Mutational analysis of a minibinder against a Pseudomonas DUF1484 protein

The target is a DUF1484 family protein from Pseudomonas, or possibly one domain of it. Its binding site is a long, mostly helical surface where leucines and other nonpolar side chains lie among histidines and charged residues. The binder is an 85-residue miniprotein that lays two helices along this surface. Nothing here has been assayed: all structures and all effects on binding are model predictions.

Target sequence: MSAVSLKQLHQDFAHIAADDCLPYPTAGFQHRLEQLRETHQHLNRVTGELRDVSGALDLVLQLLGTAEAQPIYPDSLHCLLGPLHEKMKRALGGLDEVV

Starting binder: MSELLKEIKRVIIELKQVMLDLPDLIKEAMGGDKSDDDEKEFKKEAEELLKENKETLKKLIKLIDELLEDIDDEDDRVIKKFRKN

A model of the two together, with the target as the first chain:
């Protein structure tokens, strides 16, 4: 994954914009644009994963909040929450790479 | 941009802290004999923890959506600047 921090990208674009000598895009400018696009795609992917987890949590809360209470078996709750917890961990790790 | 990034980092830390209790909840669900009163209290604690996780997650998603808008705006400005040259 070629994602880089947004702080570094902002600094890189500021340095390029301050360079007075070139009227056309350079290879350095095009490389930074590609990094920005890759970072944007990475953020979109991470956001999608976080939305999936949010939707899944809504469903778990509905199950727990049902007025006609049914027993929640431990194996069922483990099967629901374990993968969600791991998915959140991965998504937050991916977000840490770029913020 | 810098203020938004700081807020996102703060909410990430908050979410990681709220997530720490999920493994304990899962472990509690797998073990332990439960009376009827203990099961009701467990269900209440689980709902409160999951609601806190969800609310923090929604806040993070909203902040990331704002960041994505700012990136789109900055990309457009940079491209326009160099096309005029």
């Amino acid at each position: 994954m070629s994602a880089v921090s947004l702080k570094q990208l902002h600094q890189d674009f500021a340095h390029i914009a301050a360079d007075d000598c070139l009227p056309y895009p350079t290879a350095g400018f095009q490389h930074r644009l590609e990094q920005l696009r890759e970072t944007h795609q990475h953020l979109n992917r991470v956001t999608g994963e976080l939305r999936d987890v949010s939707g899944a949590l809504d469903l778990v809360l509905q199950l727990l909040g049902t007025a006609e209470a049914q027993p929640i078996y431990p194996d069922s709750l483990h099967c629901l929450l374990g993968p969600l917890h791991e998915k959140m961990k991965r998504a937050l790790g991916g977000l840490d790479e770029v913020v | 941009m810098s203020e938004l990034l700081k807020e996102i980092k703060r909410v990430i830390i908050e979410l990681k802290q709220v997530m720490l209790d999920l493994p304990d909840l899962i472990k509690e669900a797998m073990g332990g004999d439960k009376s009827d009163d203990d099961e009701k209290e467990f269900k209440k604690e689980a709902e409160e923890l999951l609601k806190e996780n969800k609310e923090t997650l929604k806040k993070l998603i909203k902040l990331i959506d704002e960041l994505l808008e700012d990136i789109d705006d900055e990309d457009d400005r940079v491209i326009k600047k160099f096309r005029k040259n």

Each design is made from, and compared with, the best so far, called the incumbent. Residues belong to the binder unless identified as the target's.

1. When introduced into the starting binder, N85A is predicted to impair binding severely. N85, the terminal loop residue, only grazes target P23, yet with alanine the model cannot place the binder reliably. So marginal a contact does not explain the loss.

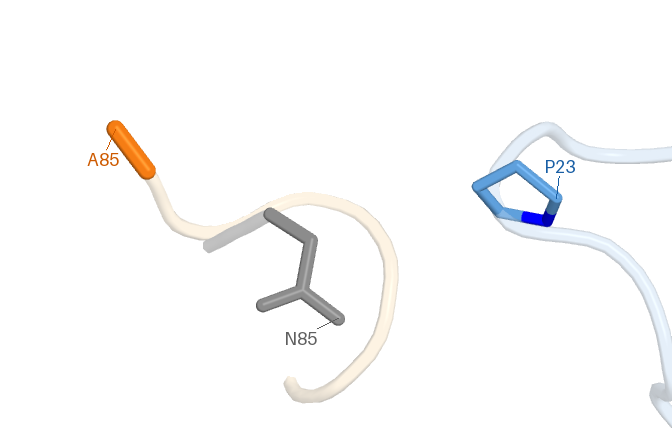
N85A near target P23, with the old side chain in gray, the new one in orange and target residues in blue. Each close-up shows one of several predicted models, with close polar atoms joined by dashes; the text counts only contacts that most of the models share.

2. The I61Q mutant shows greatly diminished predicted binding. I61, in helix 2, rests against target L50 and R51, whereas the mutant has no dependable binding mode. A polar amide is probably a poor partner for the leucine and the aliphatic stem of the arginine.

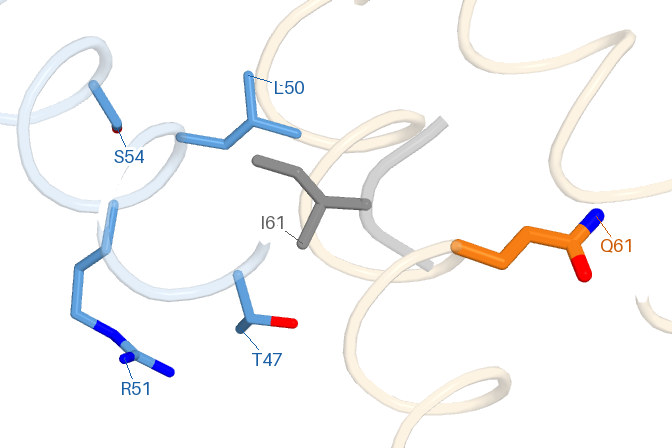
I61Q with target T47, L50, R51 and S54.

3. The model estimates that K51S weakens binding sharply. K51, in helix 2, lies against target L61, and with serine the placement becomes uncertain. Lysine may serve here through its methylene chain, which offers a leucine nonpolar surface that serine cannot.

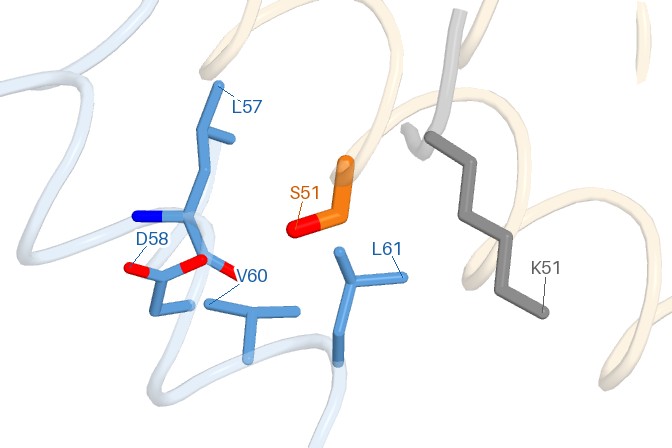
K51S, superposed on the incumbent's pose, with target L57, D58, V60 and L61.

4. Consider I8L, which is predicted to hurt binding badly. I8, in helix 1, touches V99, the target's last residue, and the mutant yields no convincing complex. Leucine matches isoleucine in size and hydrophobicity, so branching may matter, although the contact alone does not account for so large an effect.

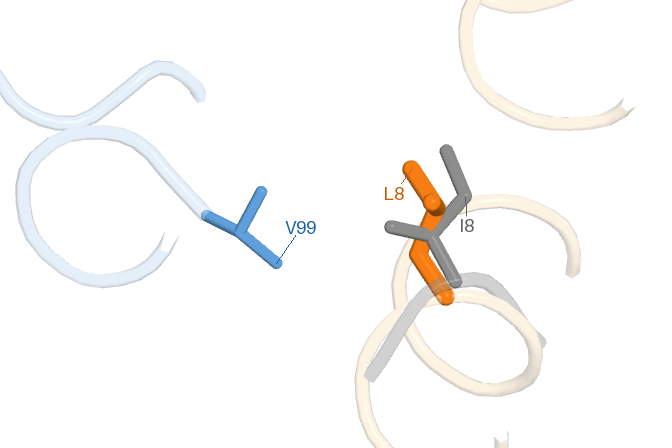
I8L with target V99.

5. Against the target, the M30W variant is predicted to perform far worse than the incumbent. M30, in helix 1, leans on target H78; with tryptophan, no pose is well supported. The rigid indole may be too bulky for a space that flexible methionine can adapt to.

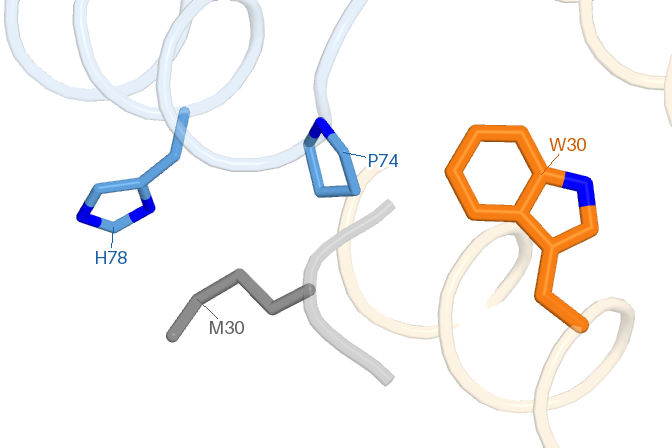
M30W, superposed on the incumbent's pose, with target P74 and H78.

6. Introducing E74N greatly impairs modelled binding. E74, in helix 2, merely brushes target H10, but the mutant cannot be positioned with confidence. The contacts offer little explanation; asparagine's lower helix propensity or the lost charge could contribute.

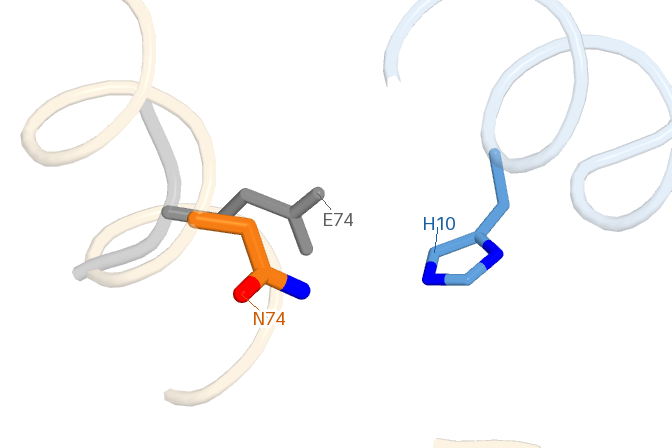
E74N with target H10.

7. In the K16M and L22F double mutant, predicted binding is much diminished. Both positions lie in helix 1, where K16 contacts target L92 and forms a salt bridge with target D96, and L22 meets target H85. The mutant has no reliable pose. Methionine cannot keep the charge pair and phenylalanine adds bulk, but the two effects cannot be separated.

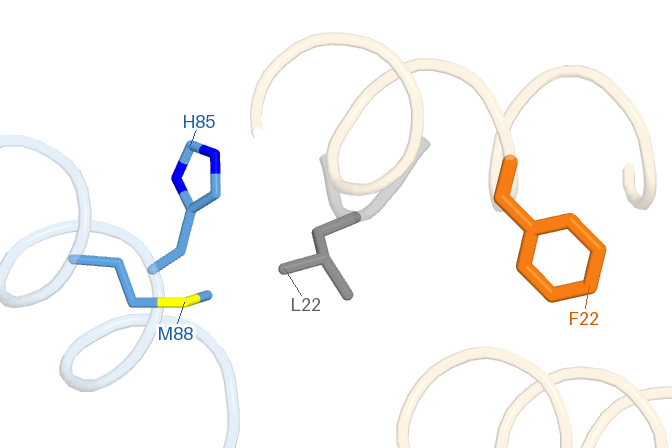
L22F, superposed on the incumbent's pose, with target H85 and M88.

8. By the model's estimate, F82Q reduces binding steeply. F82, late in helix 2, sits against target F29, and glutamine leaves the arrangement of the complex unresolved. The pairing of aromatic rings plausibly secures this end of the binder.

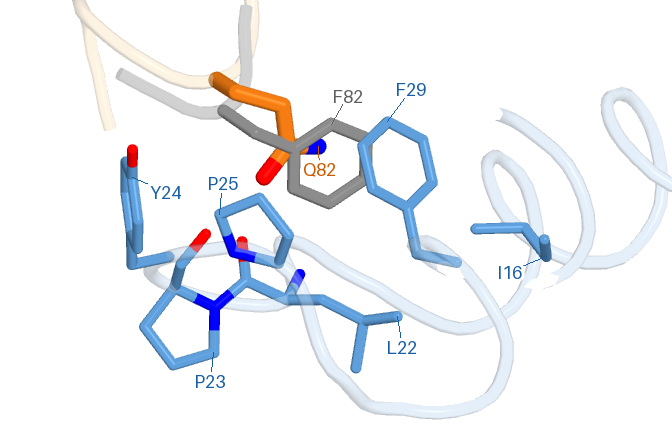
F82Q with target I16, L22, P23, Y24, P25 and F29.

9. Next comes I12K, which is predicted to help binding. I12, in helix 1, contacts target L95. Lysine keeps that contact and adds a salt bridge to target D96, so it appears to suit a spot where a leucine adjoins an acid. Elsewhere, L67 gains target L43, and D75 exchanges packing on target L36 for a salt bridge with target R37. This design becomes the incumbent.

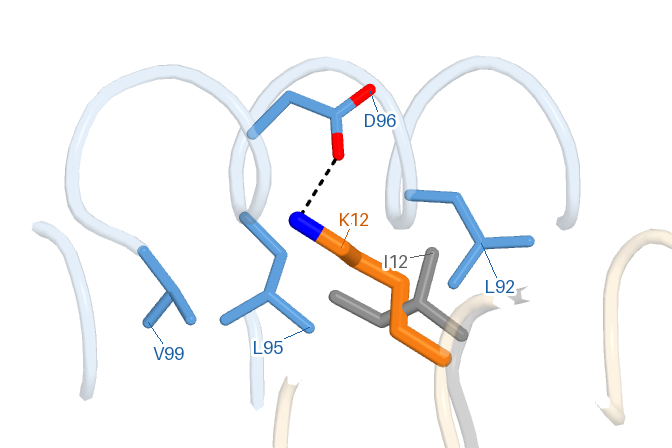
I12K with target L92, L95, D96 and V99.

10. The variant carrying K43E and L67I performs far worse than the incumbent in the prediction. In helix 2, K43 had rested on target I72, and L67 on target L6 and L43. The binder now adopts a different pose, in which E43 has no lasting contact and I67 meets target L50, V53 and S54. Either the charge reversal or the altered branching could be responsible.

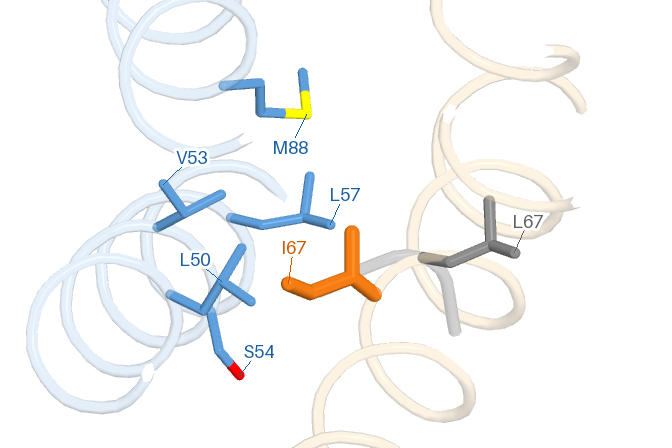
L67I, with the earlier binder superposed on the new pose, beside target L50, V53, S54, L57 and M88.

11. When introduced into the incumbent, K54M is expected to impair binding severely. K54, in helix 2, lies along target L57 and D58 and forms a salt bridge with the latter. With methionine, the model finds no trustworthy pose. Methionine offers a similar nonpolar chain without the charge, which suggests that the ion pair matters.

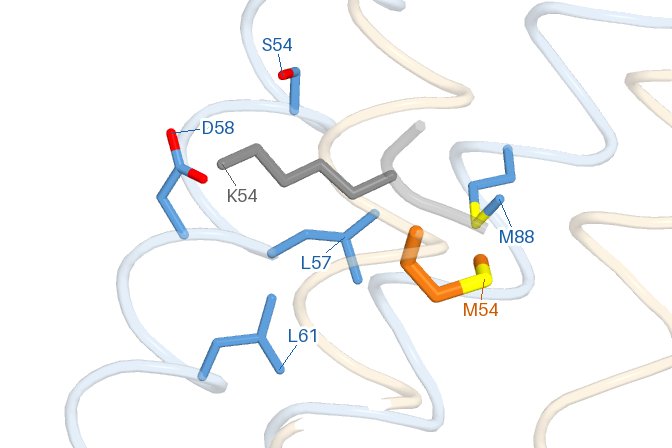
K54M, superposed on the incumbent's pose, with target S54, L57, D58, L61 and M88.

12. The K81R mutant has diminished computed binding. K81, late in helix 2, touches target A17 and hydrogen-bonds to its backbone. Arginine contacts target D20 instead, without forming a salt bridge, while L50 gains target L57. Since the charge is conserved, the lost backbone hydrogen bond is a likely cause.

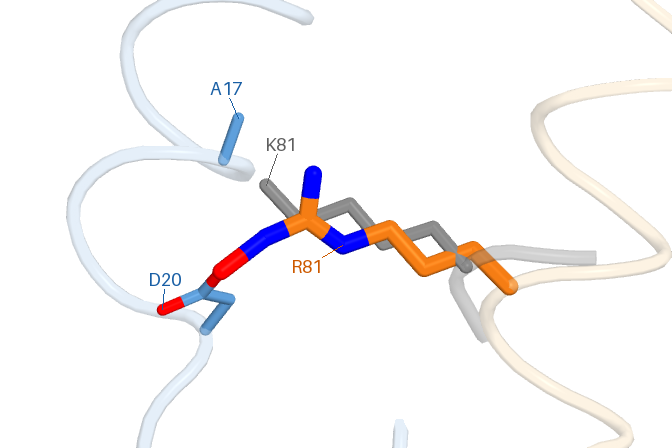
K81R with target A17 and D20.

13. The model estimates that E39P and N85K together weaken binding. E39, in helix 2, skims target P71 and I72, and the terminal N85 skims target D20, L22 and P23. Neither replacement holds a persistent contact. Proline may disturb the helix, but position 85 was also sensitive in design 1, so neither mutation can be singled out.

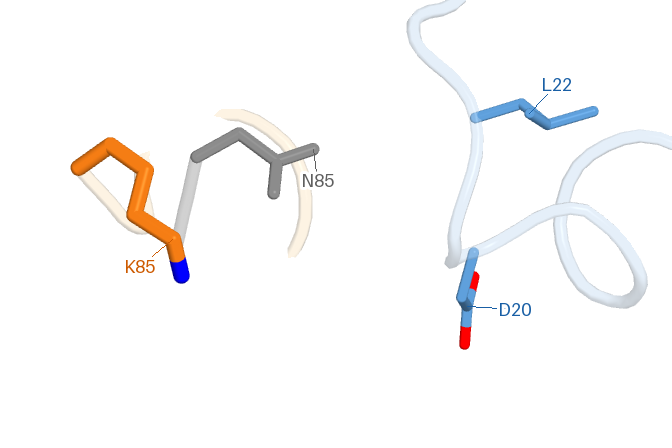
N85K with target D20 and L22.

14. Consider N53E, which helps predicted binding. N53, in helix 2, scarcely reaches target L57 and M88. The longer glutamate lies against target H85 and M88 and hydrogen-bonds to the histidine, which probably explains the gain. Helix 1 also readjusts: L15 gains target M88, M19 trades target L92 for H85, L22 trades target H85 for L81, and I26 loses target L81. The design, which retains I12K, becomes the incumbent.

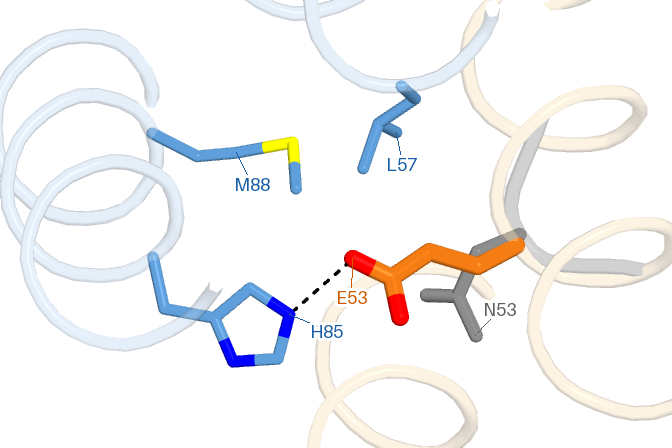
N53E with target L57, H85 and M88.

15. Against the target, the M1Y variant is predicted to perform worse than the incumbent. M1, in the N-terminal loop, has no consistent contact, whereas tyrosine reaches target H10. F42 also gains target I72, and M30 loses target D75. These changes do not clearly explain the decline, but they show that an added contact need not be a benefit.

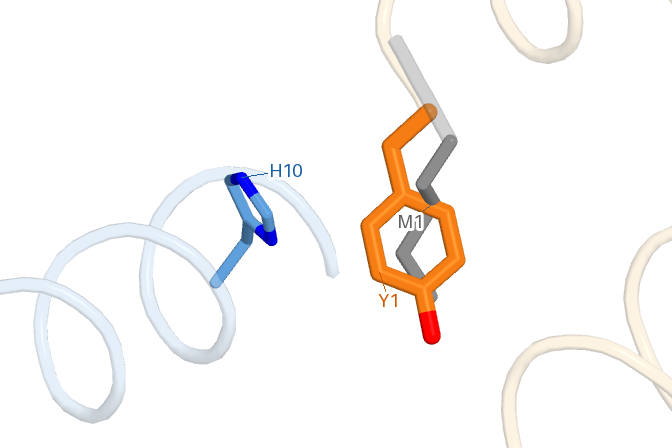
M1Y with target H10.

16. Introducing L22I has essentially no effect on predicted binding. In helix 1, L22 contacts target L81, while isoleucine turns to target H85. L50 picks up target L81 and releases target V60, and P23 loses target H85. The exchanges seem to balance, and the incumbent keeps its leucine.

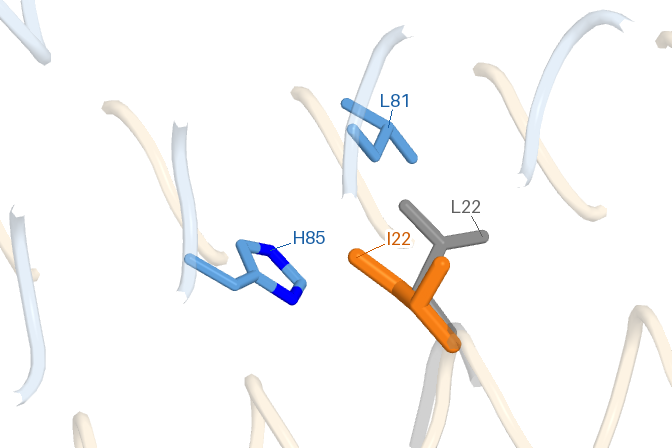
L22I with target L81 and H85.

17. In the D75I and R83L double mutant, predicted binding is enhanced. Both positions are in helix 2. D75 had formed a salt bridge with target R37; isoleucine instead nestles against target L33, L36 and R37. Position 83 makes no sustained contact before or after, and K81 regains its hydrogen bond to the backbone of target A17. Nonpolar packing at position 75 is an attractive explanation, but R83L could act through the helix itself, and neither mutation is tested alone. Both are kept.

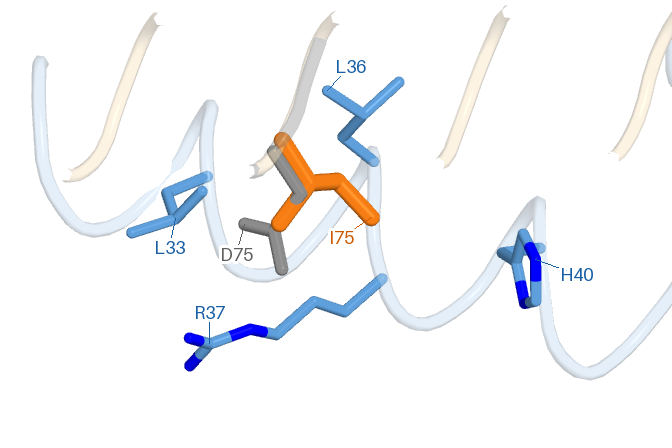
D75I with target L33, L36, R37 and H40.

The best design overall therefore carries I12K, N53E, D75I and R83L. It is predicted to bind far better than the starting binder, and its interface is modelled with confidence.

Final binder: MSELLKEIKRVKIELKQVMLDLPDLIKEAMGGDKSDDDEKEFKKEAEELLKEEKETLKKLIKLIDELLEDIDDEIDRVIKKFLKN

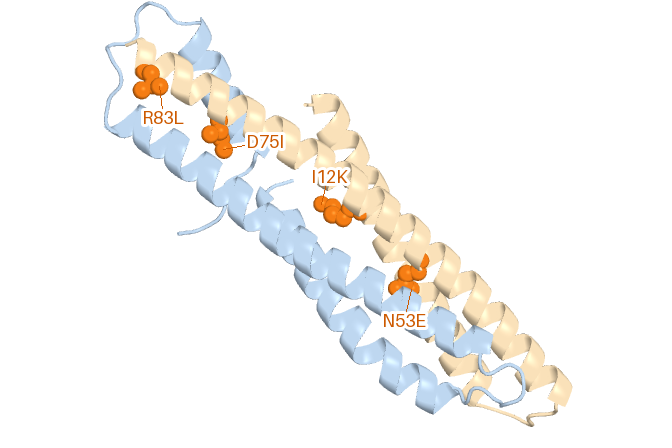
The final complex, with the target in pale blue, the binder in pale orange and the side chains that differ from the start as orange spheres.

The predictions favor a binder with an extended nonpolar face. I8 meets target V99, I61 meets target L50 and R51, and F82 meets target P25 and F29. I75 covers target L33 and L36, although its benefit is seen only alongside R83L. Between these positions, L57, L67, L68 and I71 continue the packing in the final model. Position 22 accepts either leucine or isoleucine, and position 30 favors methionine over tryptophan.

Long polar side chains are favored where they can both pack and pair: K12 and K16 at target D96, K54 at target D58, E53 at target H85, and K81 at the backbone of target A17. K51 appears to contribute by packing alone, against target L61.

The predictions argue against glutamine at positions 61 and 82, a short side chain at 51, loss of the charge at 54, and large aromatics at 1 and 30. They also counsel caution with conservative mutations such as I8L and K81R, and with lightly engaged residues such as E74 and N85, whose replacement in the starting binder costs more than their contacts would suggest.